# A nanobody against a bacterial aminoacyl-tRNA synthetase

Target, a bacterial aminoacyl-tRNA synthetase: MRMSDEEYFRSCVSKERHLAQLLGHHNVEEFCESAGSLWENATVLPKWTRDWQACGPLLAEYELNIAYQHLPDDPHGKAIHIGTTIVHISDHPSKERALMFAIVKAAITLLEHSRHGKH

Starting nanobody, numbered sequentially rather than by an antibody scheme: QVQLQESGGGLVQAGGSLRLSCAASGRTSRIHEMGWYRQAPGKERELVATIRRSGGTNYADSVRGRFTIARDNAKNTVYLQMNSLNPEDTAVYYCNAERLNVEEFSFDDYWGQGTQVTVSS

Predicted starting complex, target first:
């Protein structure tokens, strides 16, 4: 089942909030719900799932390996694999958006293995 | 694989300052974060300060404004400048490094042996 555009947008903002928390940002608040802008106090946080200039540095920092594979049980095409993260390209508005989402999701999964992200 | 050598601990009077150093050697290219933790007698080890490769820092509330963590890019060394010390800062200070483990999609932790800081009144 495919998400609505609104559900997809909210999931992106949710992932960005989660990543912000794992990166050590506190008191993260959303202003302007239609723009999905997250703030730490007076500083706007990057839109990691929506802005390549924000997303790209995650690849370098965590040396993420990206693979494109056609999953045997997915008749709709290719998936993106990063570590244990699997993202189906057909679930996203574009290949570019799928890739940014996969990078953010993988960074979250990796950081949850860090001492700072684990309880 | 990564060895951490602390130095700079010692005895200091309240209100004084110390600078701790931690030099990393070995397989240092994937060290993502370095920092300092401390453990006082009868207490659990607690975070003091960390610095990411990117330069981002984090401090415990109890030391914010008094301690500064910094990194020497050329030497794989981090420093903890400790100012306005009080007796409650007395503890063994441990250097820590988190190294990215690409193969396991995780981080490995490395610890130094610790250096004693004692603050007298």
């Amino acid at each position: 089942m495919r998400m609505s555009d609104e559900e997809y947008f909210r999931s992106c903002v949710s992932k960005e909030r989660h990543l912000a928390q794992l990166l050590g940002h506190h008191n993260v608040e959303e202003f302007c719900e239609s723009a999905g802008s997250l703030w730490e106090n007076a500083t706007v946080l990057p839109k990691w799932t929506r802005d390549w200039q924000a997303c790209g540095p995650l690849l370098a920092e965590y040396e993420l390996n990206i693979a494109y594979q056609h999953l045997p049980d997915d008749p709709h095409g290719k998936a993106i694999h990063i570590g244990t993260t699997i993202v189906h390209i057909s679930d996203h508005p574009s290949k570019e958006r799928a890739l940014m989402f996969a990078i953010v999701k993988a960074a979250i999964t990796l950081l949850e293995h860090s001492r700072h992200g684990k309880h | 694989q990564v060895q951490l050598q602390e130095s700079g601990g010692g005895l200091v009077q309240a209100g004084g300052s110390l600078r701790l150093s931690c030099a990393a050697s070995g397989r240092t290219s994937r060290i993502h974060e370095m920092g300092w933790y401390r453990q006082a007698p009868g207490k659990e080890r607690e975070l003091v300060a960390t610095i990411r490769r990117s330069g981002g820092t984090n401090y415990a509330d109890s030391v914010r404004g008094r301690f500064t963590i910094a990194r020497d890019n050329a030497k794989n060394t981090v420093y903890l400048q400790m100012n306005s010390l009080n007796p409650e800062d007395t503890a063994v200070y441990y250097c820590n490094a988190e190294r990215l483990n690409v193969e396991e999609f995780s981080f490995d932790d490395y610890w130094g042996q610790g250096t004693q800081v004692t603050v007298s009144s």

All structures and binding outcomes described here come from computation, not measurement.

## 1. Position 107

The first design has tyrosine in place of Phe107, in CDR3, and predicted affinity decreases sharply. The original ring lies against the target's Tyr62, Leu110, Leu111 and Ser114, whereas the variant cannot be placed reliably. This largely nonpolar site probably accommodates a hydroxyl poorly. The starting nanobody remains the current lead.

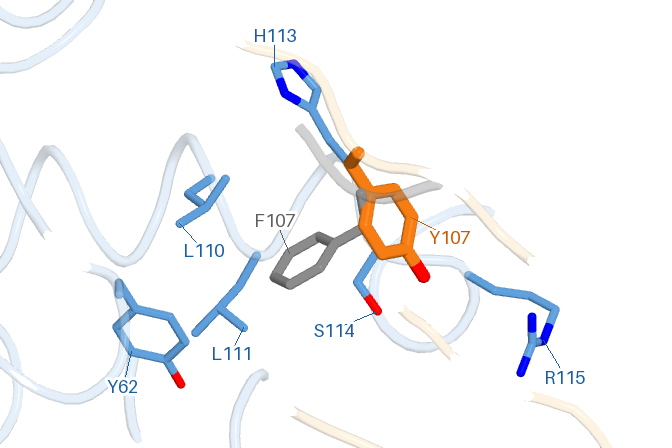
Tyrosine (orange) in place of Phe107 (gray), overlaid on the starting pose, with target residues including Tyr62, Leu110 and Leu111 in blue. Throughout, dashed lines are the polar contacts of just the one model drawn; the description keeps to bonds found in a majority of the models.

## 2. Positions 33 and 109

Lysine in place of Glu33 in CDR1, together with glutamate in place of Asp109 in CDR3, is predicted to be advantageous. Position 33 switches its hydrogen bond from the target's His116 to Ser114, and position 109 trades a salt bridge with target Arg115 for simple packing. That arginine also loses hydrogen bonds to the binder's Tyr37 and Asn96 and a salt bridge to its Glu98. The contacts do not explain the gain, and neither mutation can be credited alone. Both pass into the current lead.

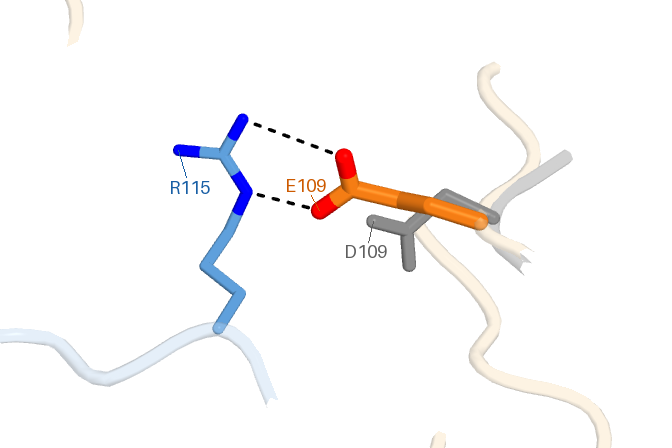
Glutamate in place of Asp109, beside target Arg115.

## 3. Position 30

With tyrosine in place of Arg30, in CDR1, the design is strongly disfavored by the calculation. Arginine rests against the target's Glu63 and forms a salt bridge with it. A neutral ring cannot supply that charge pairing, which may be why no dependable binding mode emerges.

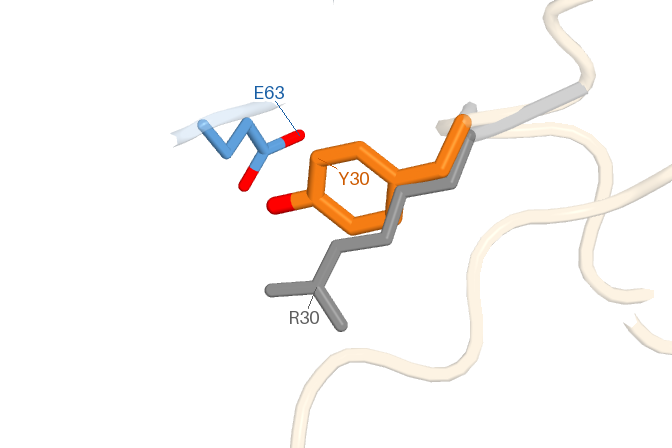
Tyrosine in place of Arg30, overlaid on the earlier pose near target Glu63.

## 4. Positions 32 and 106

Combining leucine in place of His32 in CDR1 with tyrosine in place of Ser106 in CDR3 is predicted to be damaging. In the current lead, His32 only grazes the target's Glu61, Tyr62 and Leu111, as Ser106 does its Leu110 and His113. The variant's placement is uncertain, and such light contacts do not reveal which mutation is responsible.

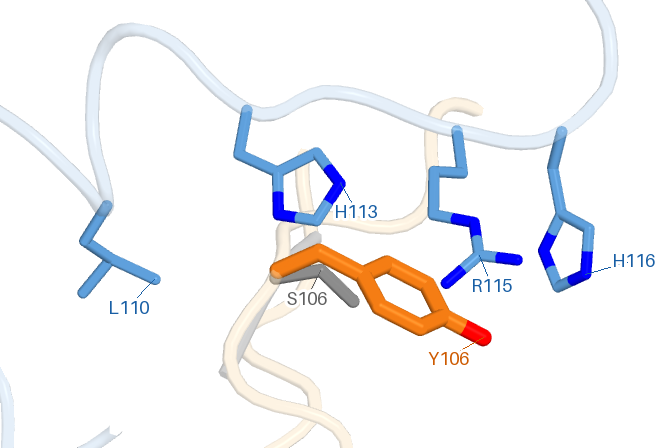
Tyrosine in place of Ser106, with target Leu110, His113, Arg115 and His116.

## 5. Position 105

With leucine in place of Phe105, in CDR3, predicted affinity decreases. Phenylalanine covers the target's Gly83, Ala106, Thr109 and Leu110, while its backbone hydrogen-bonds to His113. The variant has no well-defined pose. Leucine is also hydrophobic, but it may lack the broad, flat face needed to cover a patch made mostly of small residues.

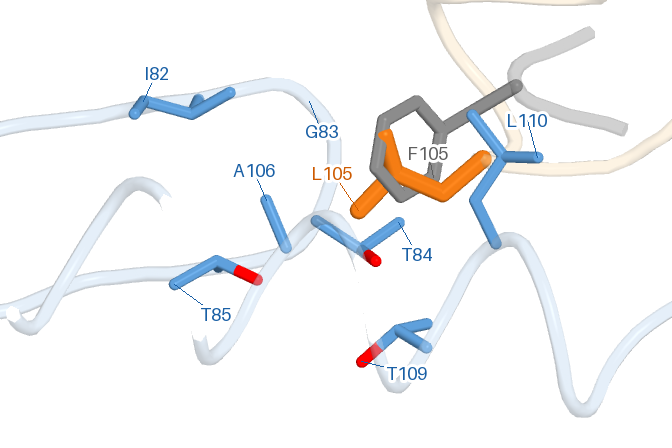
Leucine in place of Phe105, near target Gly83, Ala106, Thr109 and Leu110.

## 6. Position 98

Glutamine in place of Glu98, in CDR3, is disfavored by the calculation. Glutamate sits against the target's Ser114 and hydrogen-bonds to it, while glutamine makes only marginal contact. The binder's Glu109 also loses its packing with target Arg115. Since the shape hardly changes, the carboxylate's charge and strength as a hydrogen-bond acceptor probably matter.

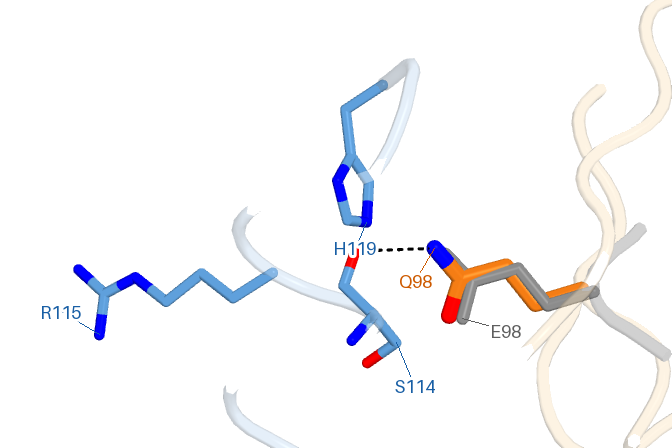
Glutamine in place of Glu98, with target Ser114, Arg115 and His119.

## 7. Positions 33 and 107

This design carries proline in place of Lys33 and leucine in place of Phe107, a pair predicted to be severely damaging. No reliable complex is obtained. Proline cannot reproduce lysine's hydrogen bond to target Ser114 and constrains the backbone, while leucine offers less surface to the target's Tyr62, Leu110 and Leu111. Either or both could explain the loss.

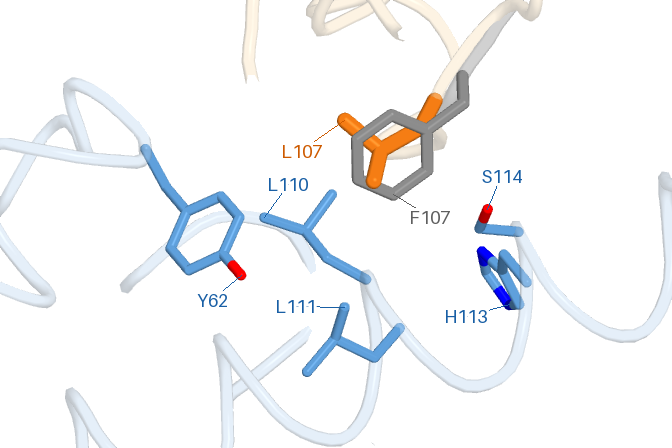
Leucine in place of Phe107, near target Tyr62, Leu110 and Leu111.

## 8. Position 105

With valine in place of Phe105, predicted affinity decreases steeply. The binding geometry is unresolved, and the penalty exceeds leucine's. This fits the idea that a shorter side chain reaches even less of the target surface between Gly83 and the helix bearing Ala106 and Leu110.

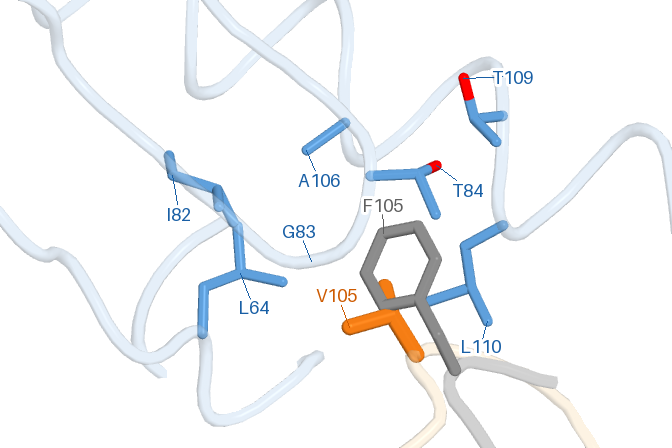
Valine in place of Phe105, near target Gly83, Ala106 and Leu110.

## 9. Position 107

Asparagine in place of Phe107 is heavily disfavored by the calculation. The model cannot settle where this variant binds. A small polar amide is presumably a poor substitute for a ring against the target's Leu110 and Leu111, whose side chains offer no hydrogen bonds to repay its loss of water.

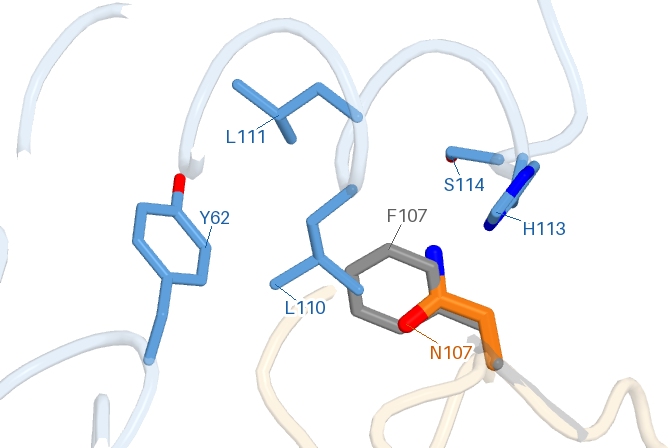
Asparagine in place of Phe107, overlaid on the earlier pose near target Tyr62, Leu110 and Leu111.

## 10. Positions 53 and 107

Tyrosine in place of Arg53 in CDR2, alongside tyrosine in place of Phe107, is predicted to be highly damaging. In the current lead, Arg53 lies along the target's Glu61, forming a salt bridge and a hydrogen bond to its backbone. The variant yields no trustworthy pose. Losing the charge may hurt, but Tyr107 alone carries a large penalty in design 1, so the effect at position 53 is unknown.

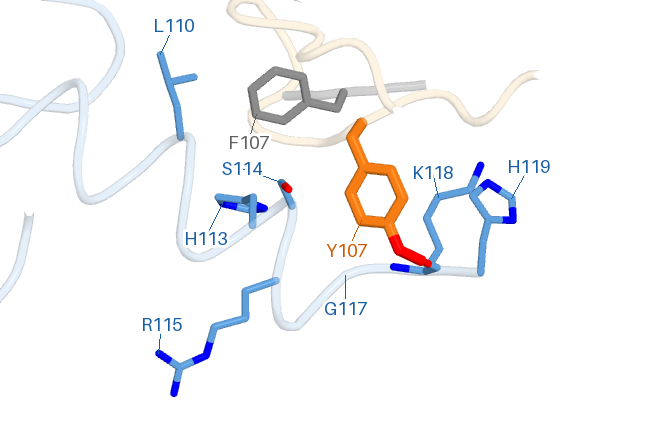
Tyrosine in place of Phe107, near target Leu110, His113, Ser114 and Arg115.

## 11. Position 52

With tryptophan in place of Arg52, in CDR2, predicted affinity increases. Arginine contacts the target's Leu23 and hydrogen-bonds to the backbone of Leu22 and Leu23; tryptophan instead lies over Leu23 and Gly24. The binder's His32, Asn58 and Phe107 gain packing against target Tyr62, His26 and His113, respectively, although Arg53 loses its hydrogen bond to the backbone of target Glu61. The broad indole may suit this leucine-bearing helix end and help the other loops settle. This design becomes the current lead.

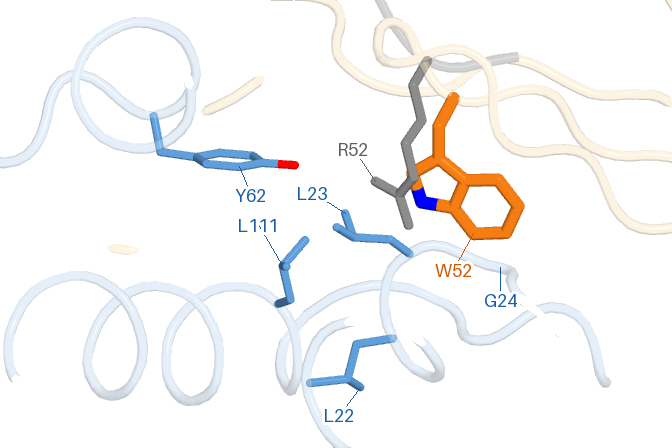
Tryptophan in place of Arg52, near target Leu22, Leu23 and Gly24.

## 12. Position 105

Valine in place of Phe105, now in the presence of Trp52, is strongly disfavored by the calculation. Phenylalanine still spans the target's Gly83, Ala106, Thr109 and Leu110 in the current lead, and valine again leaves the pose in doubt. The gain in CDR2 apparently cannot compensate.

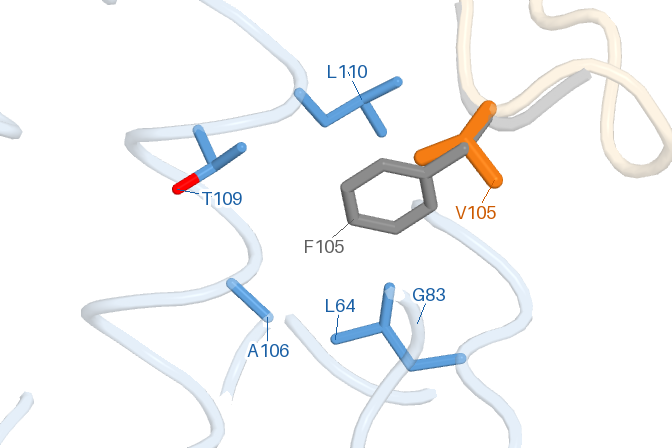
Valine in place of Phe105, near target Leu64, Gly83, Ala106 and Thr109.

## 13. Position 107

Methionine in place of Phe107 brings a large decrease in predicted affinity. The current lead's ring meets the target's Leu110, Leu111, His113 and Ser114, but methionine's contacts cannot be assigned with confidence. Hydrophobicity alone seems insufficient, suggesting a need for the ring's rigid shape.

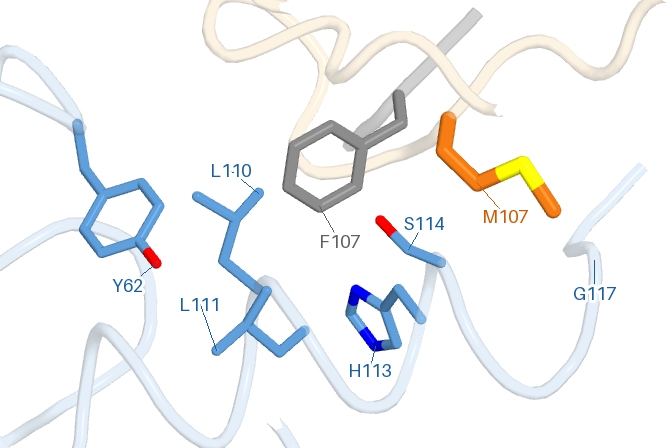
Methionine in place of Phe107, near target Leu110, Leu111, His113 and Ser114.

## 14. Position 100

Isoleucine in place of Leu100, in CDR3, is predicted to be damaging. Leucine reaches the target's Tyr62, Glu63 and Leu110, whereas isoleucine retains only Tyr62, probably because it branches closer to the backbone. The binder's Tyr37 and Ser106 also lose their packing with target Arg115 and His113. New hydrogen bonds from the backbone of binder Thr57 to target Gly24 and His26 do not make up the difference.

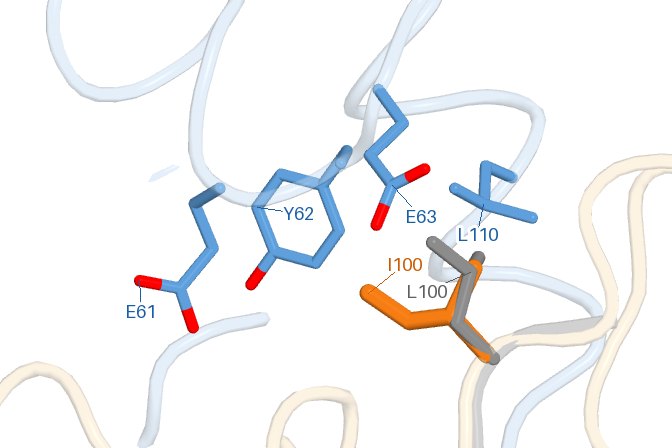
Isoleucine in place of Leu100, with target Glu61, Tyr62, Glu63 and Leu110.

## 15. Position 105

With tyrosine in place of Phe105, predicted affinity decreases greatly. Tyrosine's backbone hydrogen-bonds to the target's His113, but the packing against Gly83, Ala106, Thr109 and Leu110 disappears. Binder His32 also loses its packing with target Tyr62, and binder Lys33 and Tyr37 lose interactions with target Arg115. The hydroxyl's bulk or polarity probably keeps the ring from seating.

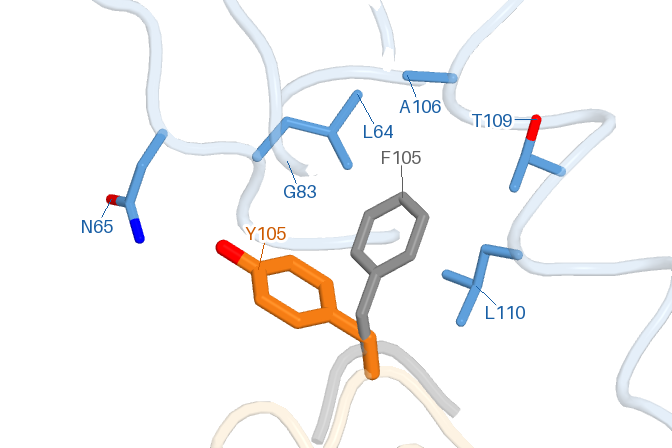
Tyrosine in place of Phe105, near target Gly83, Ala106, Thr109 and Leu110.

## 16. Positions 56 and 100

Alanine in place of Gly56 in CDR2, paired with isoleucine in place of Leu100, is markedly disfavored by the calculation. Glycine only brushes the target's Leu23 and His25, and the variant has no convincing bound arrangement. The penalty is larger than for Ile100 alone, so alanine seems to add a cost in this combination, perhaps by restricting the loop's backbone.

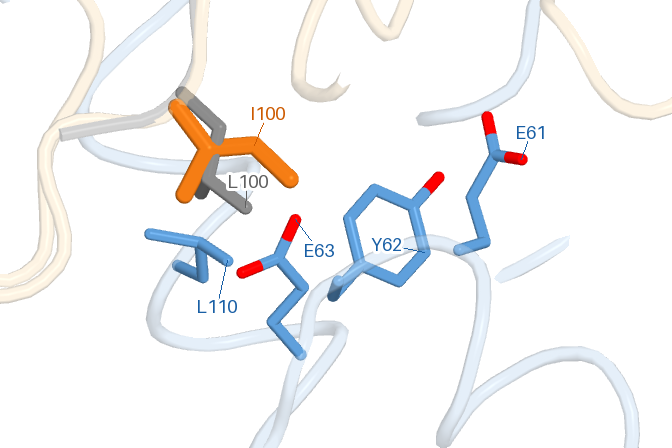
Isoleucine in place of Leu100, beside target Glu61, Tyr62, Glu63 and Leu110.

## 17. Position 105

Glutamate in place of Phe105 is predicted to be very damaging. The complex cannot be modelled with confidence. The mutation removes the ring and would bring a charge against the target's Ala106 and Leu110, where shedding water is likely to be costly.

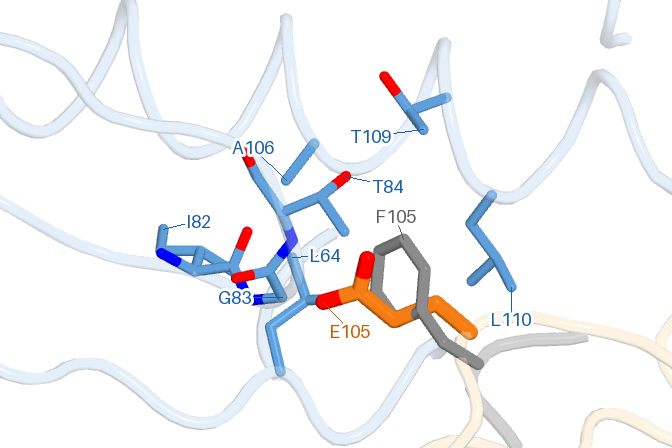
Glutamate in place of Phe105, overlaid on the earlier pose near target Gly83, Ala106 and Leu110.

## 18. Position 57

Isoleucine in place of Thr57, in CDR2, is strongly favored by the calculation. Threonine only skims the target's Gly24 and His26, whereas isoleucine's backbone hydrogen-bonds to His26. The side chain may therefore act indirectly, by positioning the loop. A similar bond appears in the disfavored design 14, so it may not explain the whole gain. The mutation is kept.

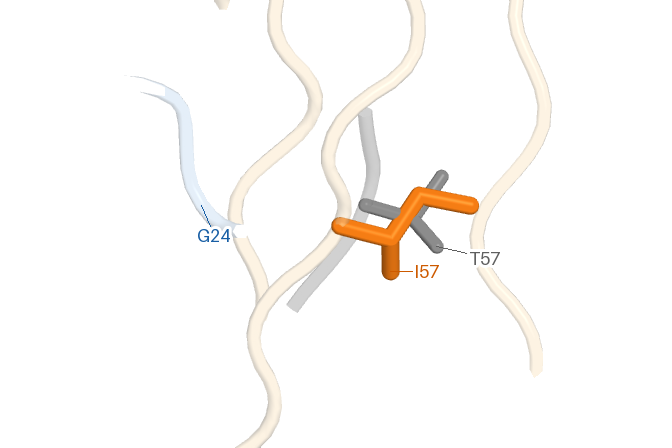
Isoleucine in place of Thr57, beside target Gly24.

## What the target asks of a binder

The best design overall is design 18, which combines Lys33, Trp52, Ile57 and Glu109 and has a far higher predicted affinity than the starting nanobody.

Its sequence: QVQLQESGGGLVQAGGSLRLSCAASGRTSRIHKMGWYRQAPGKERELVATIWRSGGINYADSVRGRFTIARDNAKNTVYLQMNSLNPEDTAVYYCNAERLNVEEFSFDEYWGQGTQVTVSS

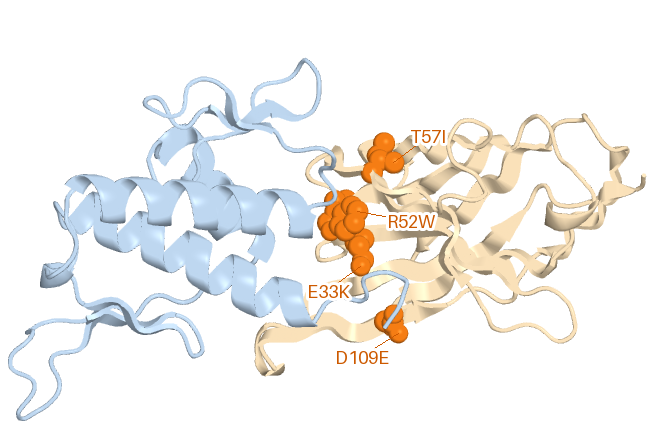
The final complex, with the target in pale blue, the binder in pale orange and side chains that differ from the start as orange spheres.

In this confidently modelled interface, CDR3 supplies the nonpolar core. Phe105 covers the target's Gly83, Ala106 and Thr109, Phe107 meets its Tyr62, Leu111, His113 and Ser114, and Leu100 reaches its Tyr62 and Glu63. All three converge on target Leu110. The predictions favor phenylalanine at 105 and 107 over every replacement tried, and leucine over isoleucine at 100.

Around this core, they favor complementary polar groups. The binder's Arg30 and Arg53 form salt bridges with target Glu63 and Glu61, its Lys33 and Glu98 hydrogen-bond to target Ser114, and its Glu109 pairs with target Arg115. Of these, only Arg30 and Glu98 are supported by single mutations.

In CDR2, the predictions favor tryptophan at 52, which in the final model covers target Leu23 and Gly24 and hydrogen-bonds to the backbone of Leu22. They also favor isoleucine at 57, whose backbone joins binder Asn58 in engaging target His26.

The changes to avoid, according to the calculations, are shrinking either core phenylalanine, replacing it with a flexible or polar side chain, adding even a hydroxyl to its ring, and removing the charge of Arg30 or Glu98.